# Design review: a nanobody against a Vibrio DUF413 domain-containing protein

Target, the DUF413 domain-containing protein from Vibrio: MSDIEVRVGQKRFFDNKKFPRGFGKSGDFTLVEADLLTTYGETLNSLQHGELEPENSEEKHFLKVLENPGKAKTKLEKVWLKYHKIAYGRRTFHTLHTMSKQSEDEESDDVVTIDDE

Starting nanobody, numbered sequentially along the chain: EVQLLESGGGEVQPGGSLRLSCAASGFTIMLLAMSWYRQAPGKQREWVSTINPRGSTYYAESVKGRFTISRDNAKNTLYLQMSSLRAEDTAVYYCAKTKPGTLSDHVPESDMDYWGQGTLVTVKP

Predicted starting complex, target first:
Amino acid sequence: MSDIEVRVGQKRFFDNKKFPRGFGKSGDFTLVEADLLTTYGETLNSLQHGELEPENSEEKHFLKVLENPGKAKTKLEKVWLKYHKIAYGRRTFHTLHTMSKQSEDEESDDVVTIDDE
Amino acid sequence: EVQLLESGGGEVQPGGSLRLSCAASGFTIMLLAMSWYRQAPGKQREWVSTINPRGSTYYAESVKGRFTISRDNAKNTLYLQMSSLRAEDTAVYYCAKTKPGTLSDHVPESDMDYWGQGTLVTVKP
Repeated sequence: MSDIEVRVGQKRFFDNKKFPRGFGKSGDFTLVEADLLTTYGETLNSLQHGELEPENSEEKHFLKVLENPGKAKTKLEKVWLKYHKIAYGRRTFHTLHTMSKQSEDEESDDVVTIDDE
Repeated sequence: EVQLLESGGGEVQPGGSLRLSCAASGFTIMLLAMSWYRQAPGKQREWVSTINPRGSTYYAESVKGRFTISRDNAKNTLYLQMSSLRAEDTAVYYCAKTKPGTLSDHVPESDMDYWGQGTLVTVKP
């Protein structure tokens, strides 16, 4: 019930390029999700890149999830997939909080058009 | 399920350029290492290039500086930009998906679990 079998990383996991303020301050993750990424992300990253061999059933299952994301069962697995989708999957992600504030201070959020790339 | 569909092959003159595409379905390319291989007639398939989930790229010595692997994760598509093409680049080019948890800096063919059907590149003499 309480314990995640995936090994805790030897150091805290960050992605300063995609999340320069950290996972918890990005608006994309709950505090629990950010803690999971920070605590286990180095281990998951190393497993994903073959830099670490799996040592237990949860780590072996994680590799299967990378192949078949629909098999994700644990919150840790789902958070890792969510992280990749936000960081590397979609390019035009904007915070809705800022856009909502702008529409109240101006005529409409839709008037502040997101520029095409 | 898993499908890899290569396109963009054709005939070019020496020194020419081509861009190959590999549309992937049934899995998410950004989570796994993806590779290009090629096979000239009568020869063994040889590794060309790999991109890993972090976006790091690796190349066979014979193509380094002339070929560029890239991907568009939103379109789930892998690319190979080929330039300064030579007759010895003539081959069927294959897109391949690695097994999860494989080192990506030089991936053995045995670590690929799905292959596309290939696209032919012919560099005229």

All structures and changes in binding here are computed predictions, not measurements.

## Around the target's Gln48 and His49

The first mutant changes the binder's Leu31 to Trp and Arg54 to Tyr, for a large predicted loss. In the starting design, Leu31 of CDR1 nestles against the target's Leu66, Leu81 and His84, and its backbone hydrogen-bonds to Gln48. Arg54 of CDR2 lies against target His49 and forms a salt bridge with Glu51. The mutant cannot be placed reliably, so the part each aromatic ring plays is unknown.

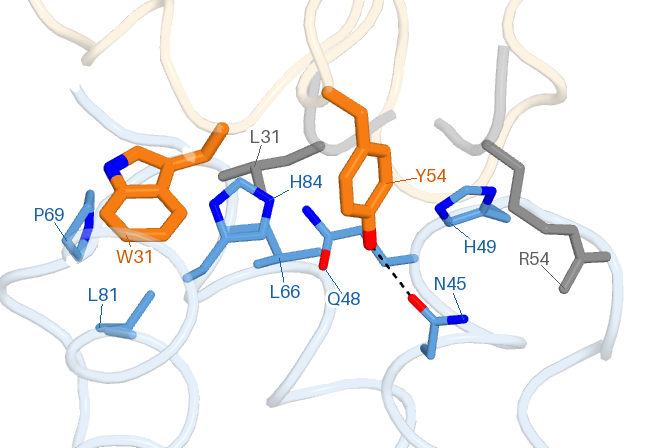
Leu31 to Trp and Arg54 to Tyr near target Gln48, His49 and Leu66, with old side chains gray, new ones orange and target residues blue. These views use one predicted model apiece and draw its polar contacts as dashes; the text goes by what most predictions agree on, which may be fewer bonds.

With Leu31 to Val and Leu103 to Glu, the modelled interaction gets much weaker. No dependable pose emerges. Valine may be too short to reach the target's leucines, while glutamate puts a charge where Leu103 of CDR3 rests on target Gly50.

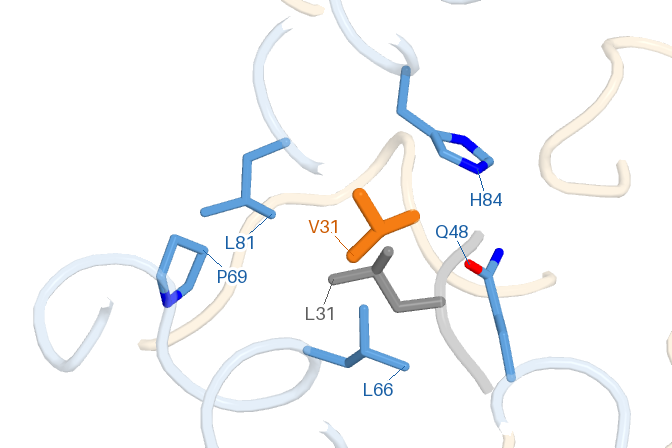
Leu31 to Val, with target Gln48, Leu66, Leu81 and His84.

Arg54 to Ile with Gly101 to Glu ranks far worse than the start. Isoleucine cannot keep the salt bridge to target Glu51, and glutamate adds bulk where Gly101 skims the target's Leu47, Gln48, Gly50 and Leu63. Either could matter, but the mutant's placement is too uncertain to tell.

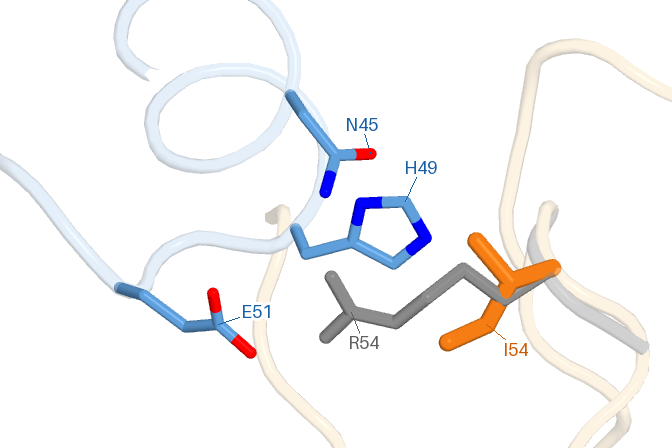
Arg54 to Ile, laid onto the earlier pose beside target Asn45, His49 and Glu51.

Combining Leu31 to Arg with Pro53 to Leu is computed to be highly unfavorable. Only the old contacts can be trusted here. They suggest that arginine brings charge into a largely nonpolar patch, while CDR2 loses a rigid ring seated against target Gln48 and His49.

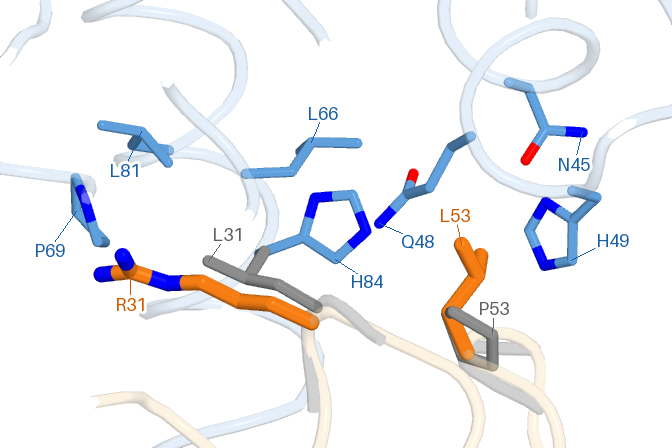
Leu31 to Arg and Pro53 to Leu, laid onto the earlier pose near target Gln48, His49, Leu66 and Leu81.

Asn52 to Asp with Val107 to Pro gives a predicted gain, and this mutant becomes the working design. Residue 52 leans on target His49 before and after, and residue 107 has no lasting target contact in either form, so the contacts do not explain the result. Aspartate might complement the histidine electrostatically, or proline might stiffen CDR3.

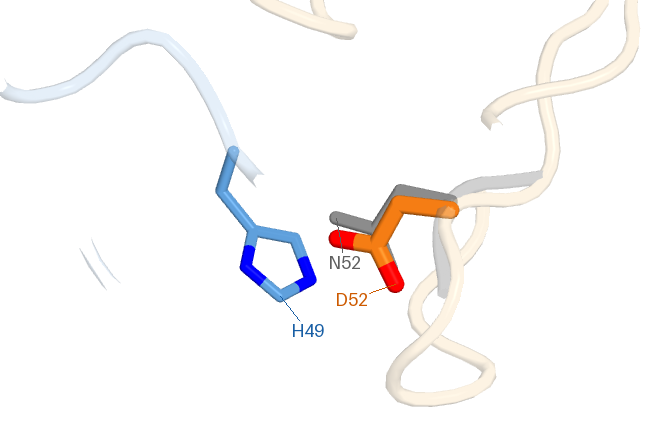
Asn52 to Asp beside target His49.

The mutant carrying Arg54 to Tyr and Leu103 to Gln is expected to be a much weaker binder than the working design. Tyrosine hydrogen-bonds to target Asn45 and reaches His84 and Tyr88, but gives up arginine's hydrogen bond to His49 and salt bridge to Glu51. Gln103 lacks leucine's contacts with target Gly50 and Glu51. The binder also shifts, pulling its Met30 off target His84, Lys85 and Tyr88, and the new contacts apparently fail to compensate.

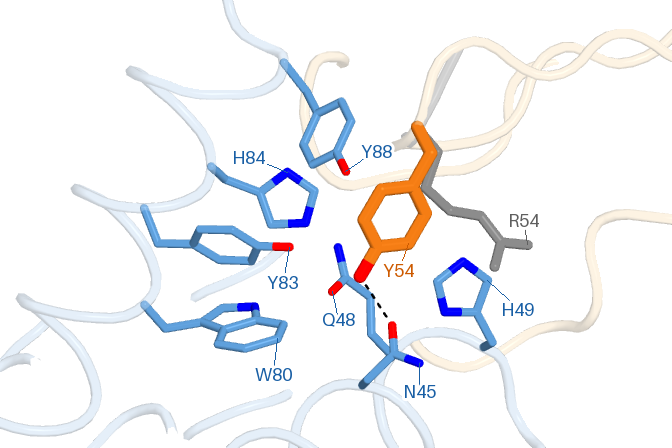
Arg54 to Tyr, with the old binder laid onto the new pose, near target Asn45, His49, His84 and Tyr88.

## CDR1 and the patch around target Leu66

Met30 to Gly with Leu31 to Tyr leaves predicted binding about level, and the working design stays as it is. Glycine sheds nearly all of methionine's contacts, while tyrosine keeps leucine's and adds target Pro69. In the shifted pose, binder Thr28 also meets Pro69 and forms a backbone-to-backbone hydrogen bond with target Glu67. Gains and losses may cancel.

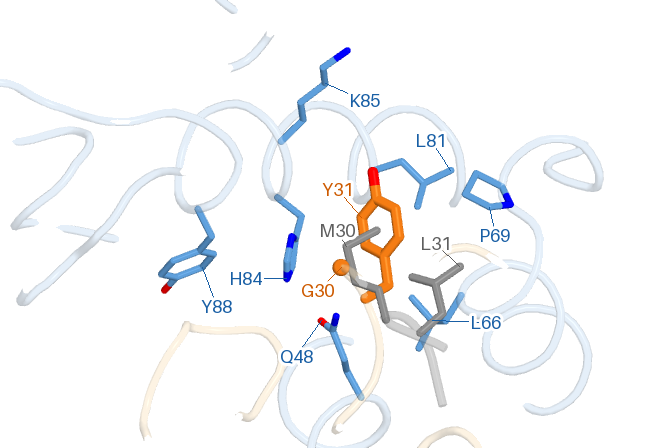
Met30 to Gly and Leu31 to Tyr, with target Leu66, Pro69, His84 and Tyr88.

A large predicted loss follows Leu32 to Thr and Asp52 to Pro. The original residues touch target Leu66 and His49 respectively, and the mutant has no trustworthy pose. Threonine offers less nonpolar surface, and proline could distort CDR2, but the two effects cannot be separated.

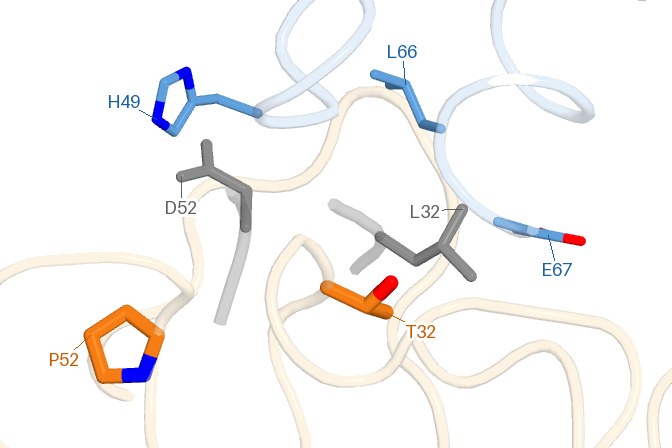
Leu32 to Thr and Asp52 to Pro, with target His49, Leu66 and Glu67.

## The edges at target Gly50 and Tyr88

Thr98 to Ala with Leu103 to Arg ranks better, and both mutations are carried forward. Residue 98 has no steady hold on the target either way, and Arg103 only grazes target His49 and Gly50, where leucine rests against Gly50 and Glu51. The contacts offer no clear cause. Longer-range attraction to Glu51 is possible, though Arg103 forms no salt bridge.

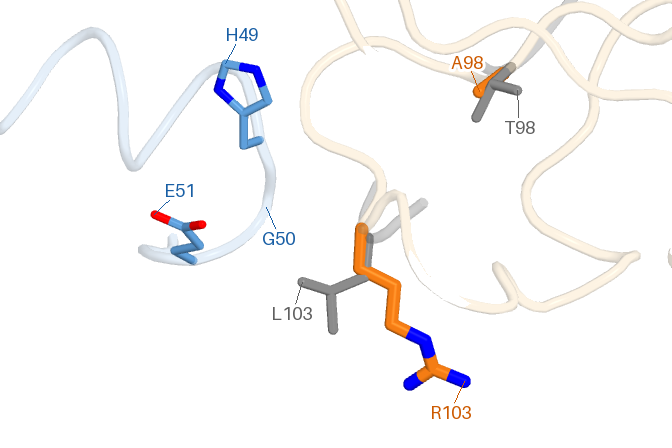
Thr98 to Ala and Leu103 to Arg, with target His49, Gly50 and Glu51.

Met30 to Leu and Thr102 to Ile make little computed difference and are not kept. Leu30 retains target His84 and Tyr88 and trades Lys85 for Gly89, suggesting that another nonpolar side chain can serve here. Residue 102 stays peripheral. Additions elsewhere, including a hydrogen bond between the backbones of binder Gly101 and target Gln48, bring no net benefit.

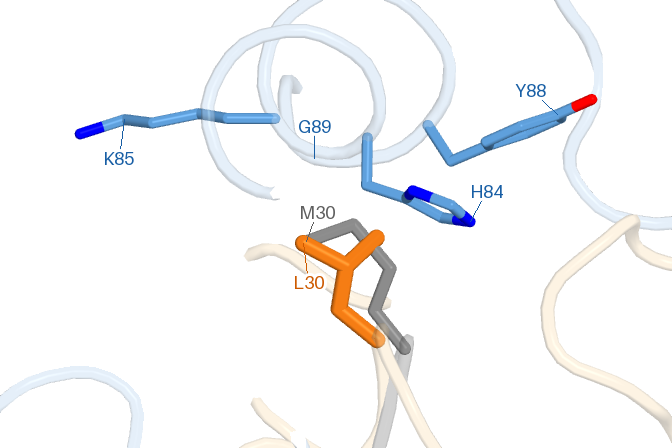
Met30 to Leu, with target His84, Lys85, Tyr88 and Gly89.

After Arg54 to Ser and Met112 to Ile, the modelled interaction is about as strong as before, and neither is adopted. In the current working design's model, Arg54 simply lies against target His49, without the salt bridge. Serine hydrogen-bonds to that histidine as the pose shifts, perhaps a fair exchange. Residue 112 makes no persistent target contact in either form.

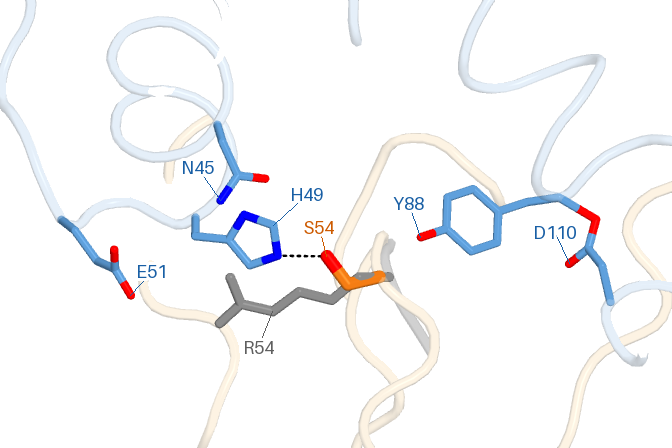
Arg54 to Ser, with target Asn45, His49, Glu51 and Tyr88.

Gly101 to Gln with Arg103 to Leu is computed to be unfavorable. Where glycine makes only glancing contact, glutamine hydrogen-bonds to the target backbone at Leu47 and Leu52. However, the binder moves, its Lys97 loses close packing with target Glu67, and Leu103 merely brushes target His49. The cost could come from accommodating glutamine or from removing arginine.

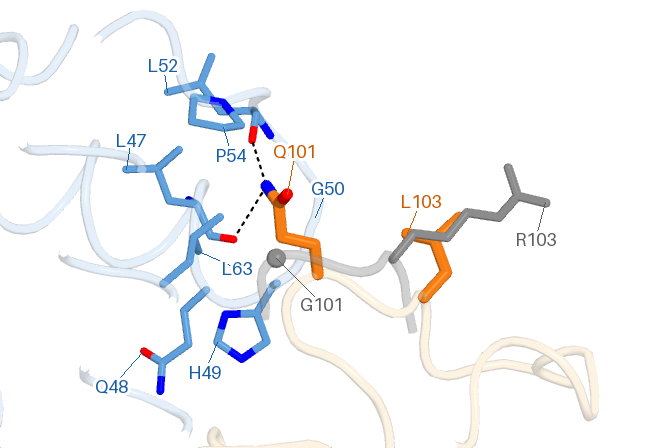
Gly101 to Gln and Arg103 to Leu, with target Leu47, His49, Gly50, Leu52 and Leu63.

With Gly55 to Glu and Ser104 to Gly, the modelled interaction gets stronger, and the working design takes both. Glu55 lies against target Tyr88, a contact glycine lacks, while residue 104 loses its faint touch on target His49. The added packing is a plausible cause, although a change in CDR3 flexibility could also contribute.

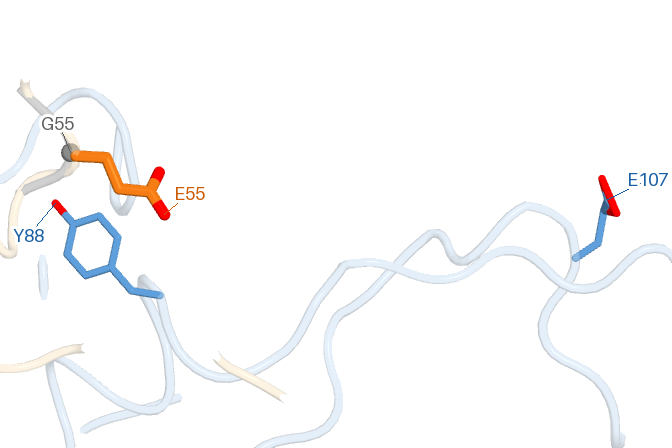
Gly55 to Glu, with target Tyr88 and Glu107.

## CDR2 at target His49

Pro53 to His with Arg54 to Phe ranks far worse. His53 keeps proline's partners and hydrogen-bonds to target Asn45, while Phe54 settles among the target's Phe13, Asn45, Tyr83, His84 and Tyr88. Binder Asp52 gains a hydrogen bond to target His49, but arginine's bonds to His49 and Glu51 are gone. Broader aromatic contact seems a poor substitute for polar contact at position 54.

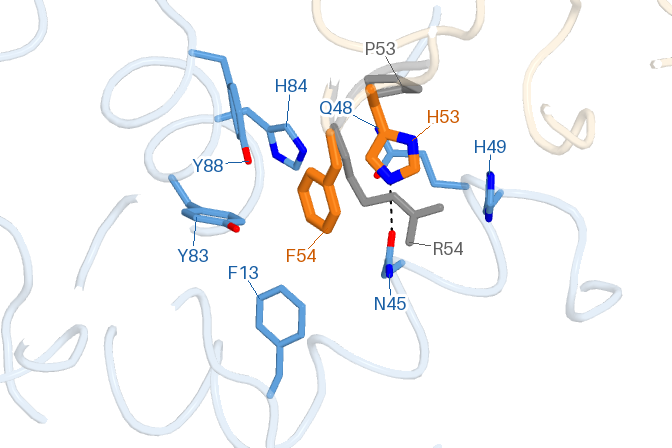
Pro53 to His and Arg54 to Phe, with target Phe13, Asn45, His49, Tyr83 and Tyr88.

Asp52 to Thr with Arg54 to Ser brings no appreciable predicted change, so the working design stands. Threonine keeps aspartate's contact with target His49. Serine loses the salt bridge to target Glu51 but hydrogen-bonds to His49 through both backbone and side chain, which suggests the bridge is dispensable when residue 54 still bonds to that histidine.

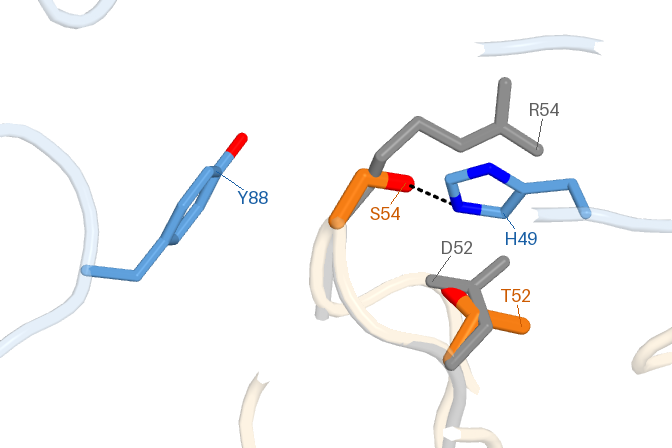
Asp52 to Thr and Arg54 to Ser, with the old binder laid onto the new pose, near target His49 and Tyr88.

## CDR1 at target Leu81 and His84

Leu31 to Phe with Arg103 to Thr is expected to give a weaker binder. Phenylalanine adds target Pro69 and Lys85 to leucine's contacts, and residue 103 remains marginal. The pose shifts, giving binder Thr28, Leu32 and Pro53 new contacts but separating Met30 from target Tyr88 and Asp52 from target His49. Those losses, or the missing arginine, may outweigh the additions.

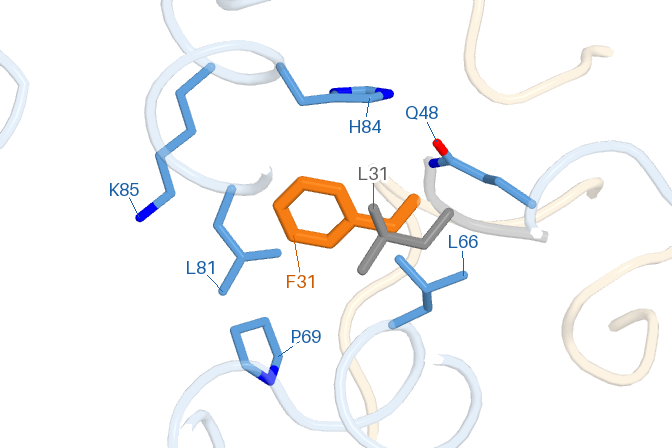
Leu31 to Phe, with target Leu66, Pro69, Leu81, His84 and Lys85.

## The whole interface

The best design overall carries Asn52 to Asp, Gly55 to Glu, Thr98 to Ala, Leu103 to Arg, Ser104 to Gly and Val107 to Pro. It ranks far better than the start, and its interface is predicted with confidence.

Final nanobody: EVQLLESGGGEVQPGGSLRLSCAASGFTIMLLAMSWYRQAPGKQREWVSTIDPRESTYYAESVKGRFTISRDNAKNTLYLQMSSLRAEDTAVYYCAKAKPGTRGDHPPESDMDYWGQGTLVTVKP

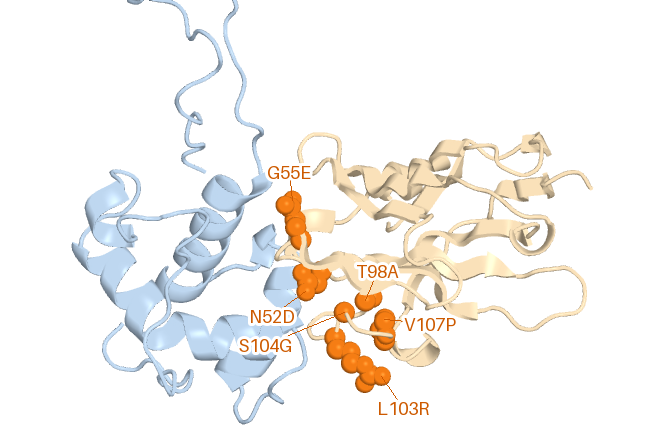
The final complex, with the target pale blue, the binder pale orange and side chains that differ from the start as orange spheres.

The predictions favor a nonpolar CDR1, with methionine or leucine at position 30 against target His84 and Tyr88, and leucines at 31 and 32 against target Leu66. In CDR2 they favor surrounding target His49 with Asp52, Pro53 and a hydrogen-bonding arginine or serine at 54, while Glu55 meets target Tyr88. In CDR3, Lys97 pairs with target Glu67, and Pro100 covers target Leu63 and Leu66. From the framework, Asp72 pairs with target Arg91, and Asn73 bonds to the backbone of target Tyr88. These last four binder positions are untested by mutation.

The predictions also lean toward Gly101 and Arg103. They argue against aromatic residues or isoleucine at 54, proline at 52, and valine, arginine or tryptophan at 31, although tyrosine there is tolerated alongside Gly30. Because every mutation comes paired with another, these preferences are inferences. Extra contacts alone are a poor guide, especially when they shift the binder off its existing ones.